Scientist: A tryptophan sits on a strand amid charged side chains at this site, on a fimbrial-type adhesion domain-containing protein from Gammaproteobacteria. The binder is an antibody Fv, numbered sequentially along each chain.

Target: MSRTRASAAPQRGRAIALCMILLPWPWSALADGVVDLAGSVRPGTCEVHTEDQAKRVDLPRVQLHVIGAATGVVAATALDWEFRLVNCRGVRRVALVFAGPPHAAGQPQYANHGTATGVSLHLVEQGSEAVMPAAGHHASLAVASGAATYQGRSYFYRHNGSPLQHGSFKSAATVVVTYD

Starting binder: VH: QVQLTESGPGLVAPSQSLSITCTVSGFGFFASGAHWVRQPPGKGLEWLVVILSNGKKNYNSALKSRLSISKDNSKSQVFLKMNSLQTDDTAMYYCARGASMSYWGQGTTLTVSS VL: DIELTQSPATLSVTPGDSVSLSCRASQSVDNELHWYQQKSHESPRLLIKYIDTLNSGIPSRFSGSGSGTDFTLSINSVETEDFGMYFCQQDLSYPRTFGGGTKLEIK

A model of the two together, with the target as the first chain:
């Protein structure tokens, strides 16, 4: 048993290195999934809420027949999430940009890096249901009482041009916060 | 509808350990952490511990040495253990989830008595 | 730890009165201040989140205000079902903490 601890890597990284925690579920009859939301705050005056730092969203376990064959959002897989900024000083508005690897060029869905096929991740704003494209989604939030909260929703998305196969589901999005 | 249900032993002798379970029933999972809160008879609410979706944990400072929390996502369950029980640990124990602890279970009563 | 001090400890009123309950934090909690109601033999119920936002299904006679360290829950025209305990709670930093509660009782 070796106790190597290589020295820590330099960490001047710009993005939060929430590397994949991979626990694939190859035995699942359902697409069980995890979505990691990695946030970074550009130089400014807000902080990410303690519960939203390196946020992980557990997706609902879904039987394949619920996903079905028709292309589109799988409504039964709706899952609400929040991204919260606190301790904001001297700013009245914040700008957020959500992005990540797309399922396919020109499509708004986020890629699945797991073993399941025929599905991807679809993100929208709560309330409006405005699509959050993987290529980049811009939002502007007013700061009130030193804070701002973004309310999002995720769904599985069925791509009927690919076979629907059981497996793991893993996706990731990055949010970058800037100030006006 | 999402429901939270606590289950536990009810009556326990001093110096023993508490083990209680919170189960989510119905459809839905939460992006927020799972919290435990207790309430001694006739008294206020005391926050105990949280386990976040990413597995990180945070504890009430005064009770940290006696508490442990874990989860089993495949069963939608969260587990609380508390060691070295004393009579002043007698309370209603609640699990709470959702942003701003918006969902609460009905609670399970623990009585610590010899 | 952020300490929350609620006052008064008990508030006796007649239905139809309007009341204000106070919560003071030992340091700033930004907007991470929430209010819960607990009736006898019931679980706590979220009333107001983020200082002033009503939770779904909560009557409009409840409102919240304040900033930083001083917060107020107001009930306009108290109804008989409003009697019970009221707690504030901060969610800015760990450990999460509750106030000691205010009992709203019939006069």

Colleague: The structures and binding effects here are model predictions, so experiments might show something different.

Scientist: What does heavy-chain S32T do to binding strength?

Colleague: Predicted strength decreases. This CDR-H1 serine only grazes target E51, and the threonine design has no reliable pose. The extra methyl may crowd the spot, but no contacts confirm that.

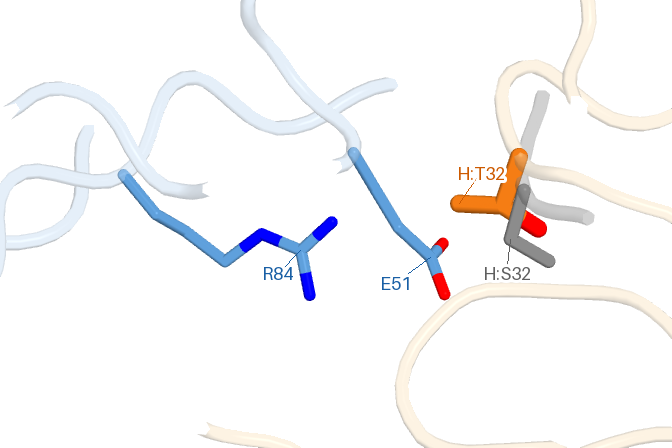
Heavy-chain S32T near target E51 and R84, with the old side chain gray, the new one orange and target residues blue. In every panel, a dashed line is a polar contact in that particular model; only those that persist from model to model count as bonds in the text.

Scientist: If the binder carries heavy-chain S32R, does binding get stronger?

Colleague: No, it is predicted to weaken. Arginine could in principle pair with target E51, but the complex cannot be placed with confidence. Both replacements are larger than serine, so space may be limited. The starting binder remains the current lead.

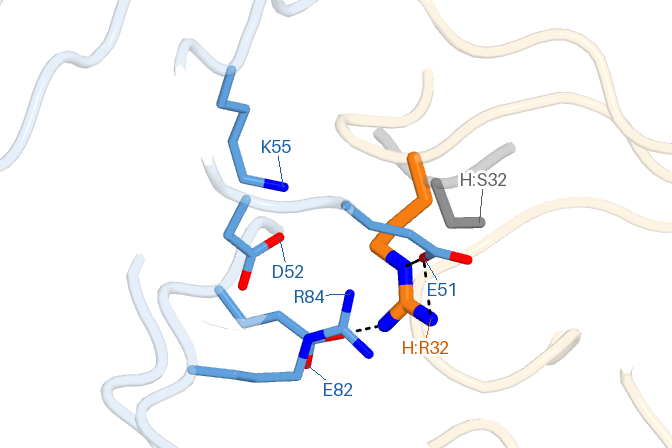
Heavy-chain S32R with target E51, D52, K55, E82 and R84.

Scientist: Would heavy-chain A31G with light-chain E32Q beat the current lead?

Colleague: Most likely, by a large predicted margin, and both edits carry forward. In CDR-H1, alanine rests against target V57 and W81, whereas glycine only brushes target R56. In CDR-L1, glutamine keeps glutamate's packing on target H49 and V86 and adds a hydrogen bond to that histidine. Light-chain Y50 also gains contact with target T149, and light-chain D91 is no longer close to the like-charged target E51. A neutral amide may suit this acidic neighborhood, though neither edit can take the credit alone.

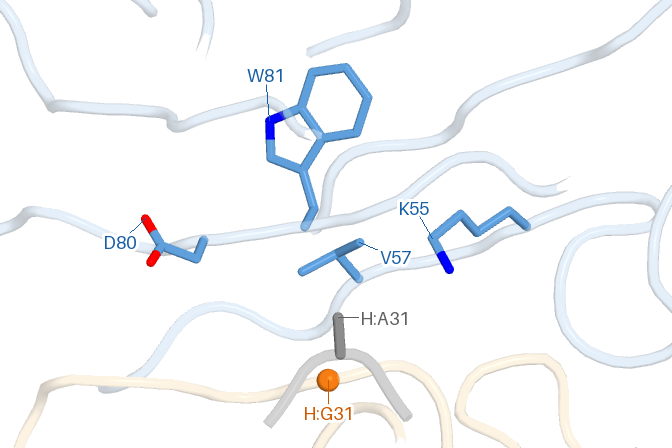
Heavy-chain A31G with target K55, V57, D80 and W81.

Scientist: Your verdict on heavy-chain G31D with light-chain I51L: tighter, looser or the same?

Colleague: Looser, as modelled. The aspartate forms a salt bridge with target K55 and packs against target W81, while the CDR-L2 residue skims target S145 either way. These contacts don't explain the decline.

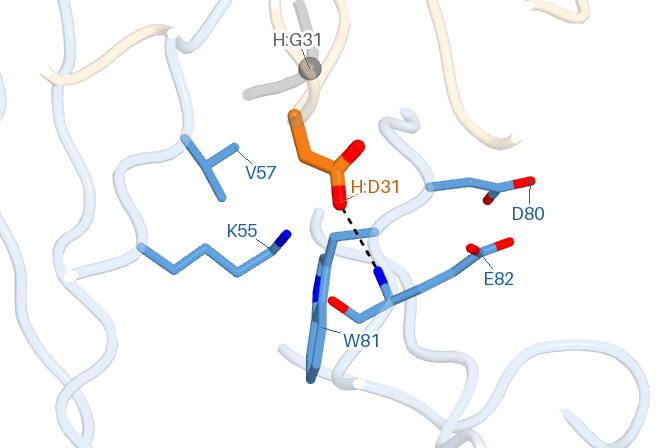
Heavy-chain G31D with target K55, V57, D80, W81 and E82.

Scientist: Does heavy-chain F29R, with light-chain Q32T and L92V, reduce affinity?

Colleague: Yes, predicted affinity falls sharply, and no dependable pose emerges. In the current lead, the CDR-H1 phenylalanine lightly touches target L79, the glutamine bonds to target H49, and both it and the CDR-L3 leucine lie against target V86. Shortening both may uncover that valine, but the blame cannot be divided among the edits.

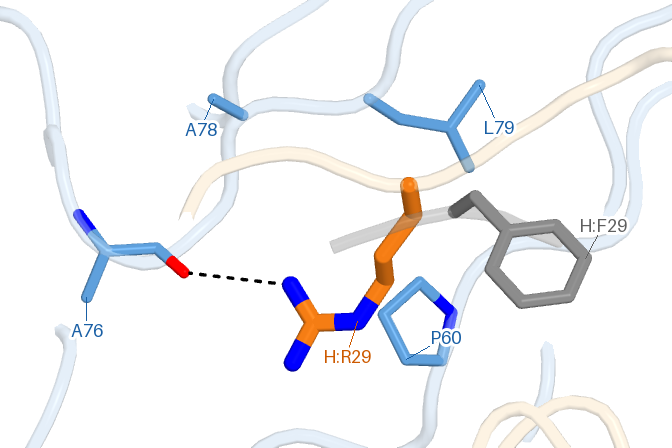
Heavy-chain F29R with target P60, A76, A78 and L79.

Scientist: Do heavy-chain F27T, F29Y and A99Y give the target a stronger partner?

Colleague: Yes, a stronger one by prediction, and this becomes the current lead. In CDR-H1, residue 27 gives up its contact with target P60, and the new Y29 takes it over. In CDR-H3, alanine scarcely reaches target E82, but tyrosine hydrogen-bonds to target K55 and nestles against K55, W81, E82 and R84. A ring with a polar tip plausibly suits that mix of aromatic surface and long charged side chains, although its share isn't isolated. The gain comes despite light-chain Y50 leaving target T149 and light-chain D91 losing its salt bridge to target R84.

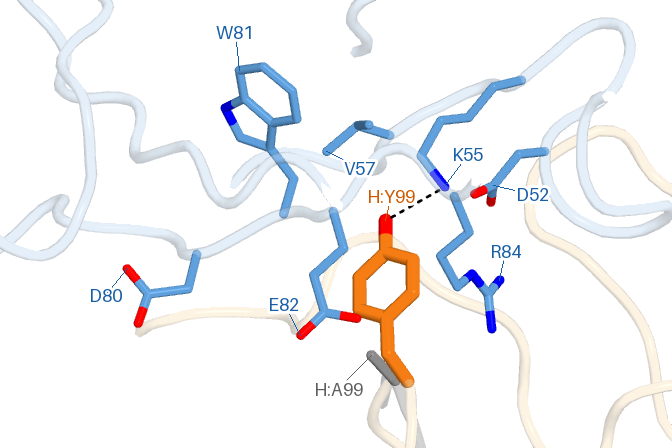
Heavy-chain A99Y with target D52, K55, V57, D80, W81, E82 and R84.

Scientist: How do heavy-chain L52Y and light-chain R96Y affect binding strength?

Colleague: Computed strength decreases. The CDR-H2 residue sits against target E51 either way. In CDR-L3, tyrosine replaces arginine's salt bridge to that glutamate with a hydrogen bond and packing, while light-chain Y94 loses its own bond to it. Heavy-chain Y99 and light-chain D30 also shed some packing. Perhaps pairing the charge matters more than relieving the arginine's closeness to target R84.

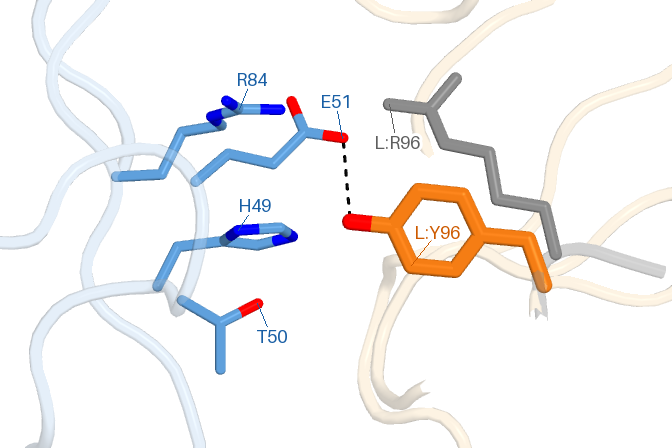
Light-chain R96Y with target H49, T50, E51 and R84.

Scientist: With heavy-chain M101L, would binding get stronger?

Colleague: Yes, it is expected to, so the edit joins the current lead. Neither side chain at this CDR-H3 position keeps contact with the target, leaving the gain unexplained. Leucine might support the loop from within.

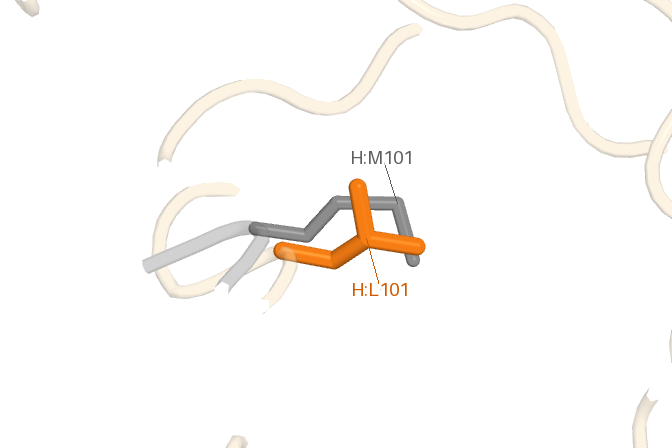
Heavy-chain M101L, with no target residue close enough to be drawn.

Scientist: Would light-chain D30A with Q32E beat the current lead?

Colleague: Probably not; it is predicted to fall far short. In CDR-L1, alanine loses aspartate's hydrogen bond to the target N87 backbone and its contact with target G146, only grazing target S145. Glutamate still lies against target H49 and V86, but without the hydrogen bond. Light-chain N31 also loses its backbone bond to target S145. The loop seems to lose its polar anchors, even as light-chain D91 regains its salt bridge.

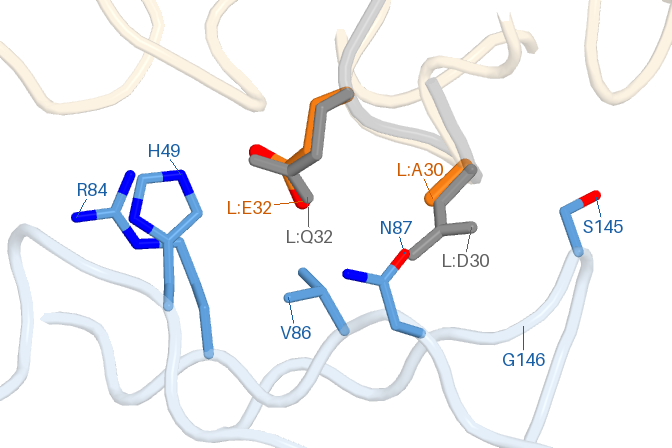
Light-chain Q32E and D30A with target H49, R84, V86, N87, S145 and G146.

Scientist: And your verdict on heavy-chain Y29L with light-chain Q32Y?

Colleague: Much looser, in the prediction. Leucine moves from the tyrosine's place on target D58 and P60 to target L79. The new light-chain tyrosine spreads over target H49, R84, V86 and A147, and bonds to the target L85 backbone instead of the histidine. Light-chain Y50 loses its packing on target R84, possibly displaced by the bulk. New polar contacts elsewhere do not appear to compensate.

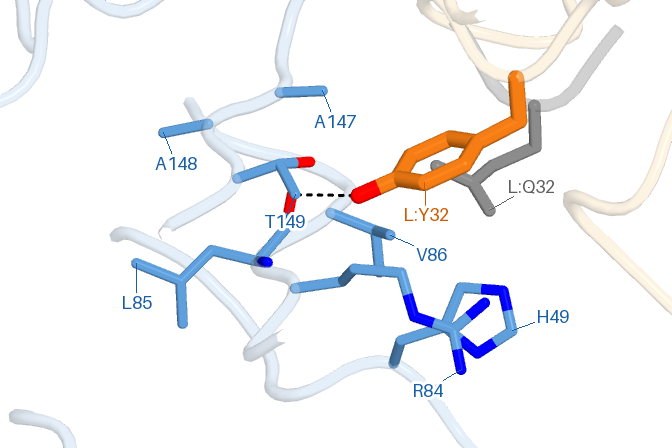
Light-chain Q32Y with target H49, R84, L85, V86, A147, A148 and T149.

Scientist: Does heavy-chain G31Y with light-chain I51V reduce affinity?

Colleague: Yes, modelled affinity drops. Like glycine, the tyrosine only brushes target R56, V57 and D58, and it misses target L79. Valine loses isoleucine's faint touch on target S145. The ring seems to add bulk without grip, though such small contact changes explain little.

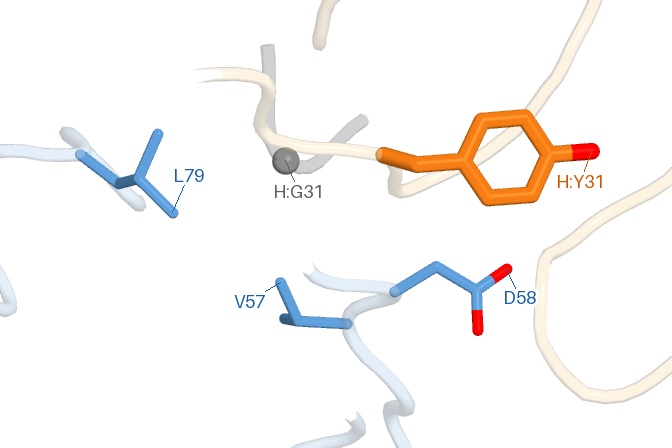
Heavy-chain G31Y with target V57, D58 and L79.

Scientist: Does light-chain Q32D give the target a stronger partner?

Colleague: No, a far weaker one is predicted. Aspartate hardly reaches target H49 and V86, the bond to the histidine disappears, and light-chain N31 again loses its backbone bond to target S145. This edit stands alone, so the position itself matters. Taken with the glutamate, threonine and tyrosine designs, it suggests a need for both glutamine's length and its neutral amide.

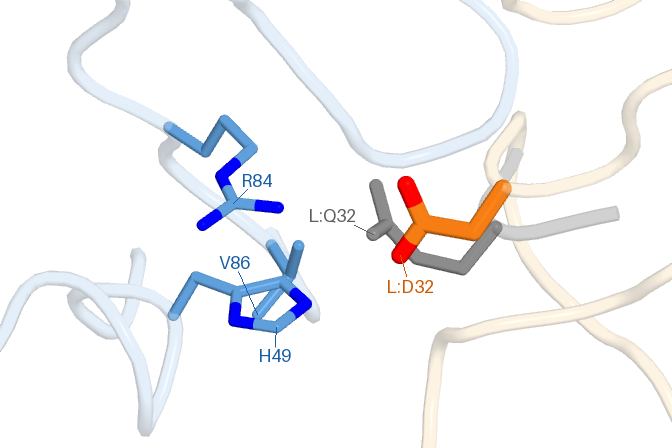
Light-chain Q32D with target H49, R84 and V86.

Scientist: What is the impact of heavy-chain Y29G with light-chain N31R and Y50L?

Colleague: Predicted binding strength decreases. Glycine keeps only a trace of the contact with target P60. The CDR-L1 arginine lies against target A144 and A147 but lacks asparagine's backbone bond to target S145. In CDR-L2, leucine contacts target T149, giving up tyrosine's hydrogen bond to target E82 and packing on E82 and R84. Light-chain Q32 also loses its bond to target H49. These losses seem to outweigh new hydrogen bonds elsewhere.

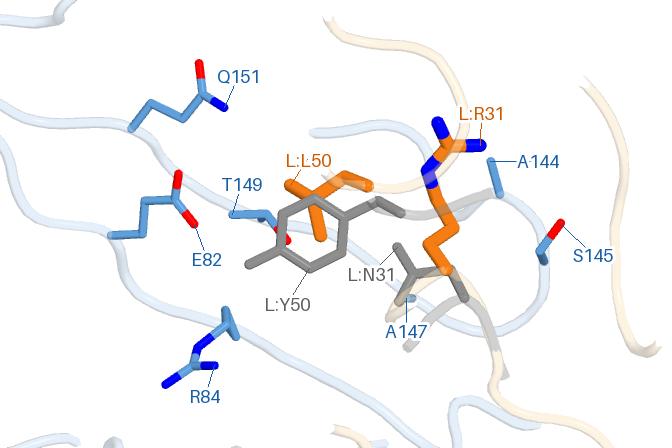
Light-chain N31R and Y50L with target E82, R84, A144, S145, A147, T149 and Q151.

Scientist: If the binder carries light-chain Y50L and L92N, does binding get stronger?

Colleague: No, it is expected to weaken greatly. Leucine at 50 has no hydroxyl for target E82 and now only skims target T149. Asparagine at 92 leaves target V86 for a glancing touch on target N87, plausibly because a polar side chain covers valine poorly. The heavy chain gains hydrogen bonds to target D58 and D80, apparently too little to offset this.

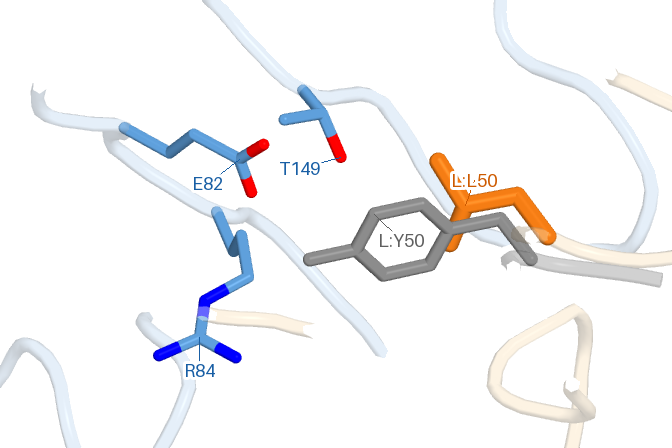
Light-chain Y50L with target E82, R84 and T149.

Scientist: Which design is best overall?

Colleague: The one combining heavy-chain F27T, F29Y, A31G, A99Y and M101L with light-chain E32Q. It is predicted to bind far better than the start, with a confidently modelled interface.

Its sequence: VH: QVQLTESGPGLVAPSQSLSITCTVSGTGYFGSGAHWVRQPPGKGLEWLVVILSNGKKNYNSALKSRLSISKDNSKSQVFLKMNSLQTDDTAMYYCARGYSLSYWGQGTTLTVSS VL: DIELTQSPATLSVTPGDSVSLSCRASQSVDNQLHWYQQKSHESPRLLIKYIDTLNSGIPSRFSGSGSGTDFTLSINSVETEDFGMYFCQQDLSYPRTFGGGTKLEIK

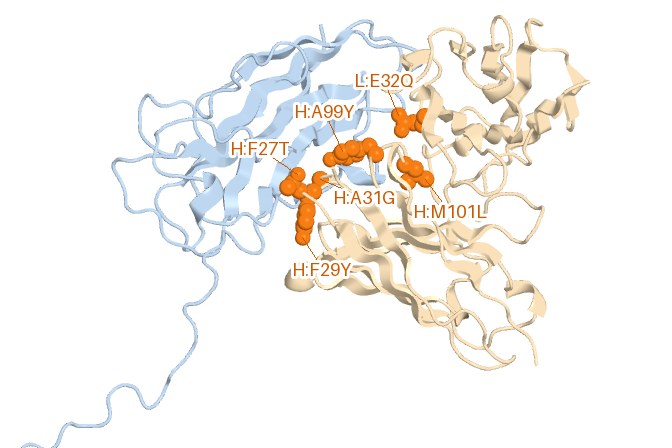
The whole final complex, target pale blue and binder pale orange, with side chains that differ from the start as orange spheres.

Scientist: What does this target want from a binder?

Colleague: The predictions favor tyrosines at heavy-chain 99, against target K55, W81, E82 and R84, at heavy-chain 29, over target P60, and at light-chain 50, bonding to target E82. They favor light-chain Q32 for target H49, light-chain L92 for target V86, and light-chain D30 and N31 for backbone bonds to the target's loops. Positive side chains meet the target's acids: light-chain R96 at E51 and heavy-chain K71 at D58. Heavy-chain 31 and 32 seem best kept small, and 101 as leucine.

The clearest thing to avoid is aspartate at light-chain 32. Designs that strip the interface tyrosines or uncover target V86 also fare worse, though that evidence comes from combined edits.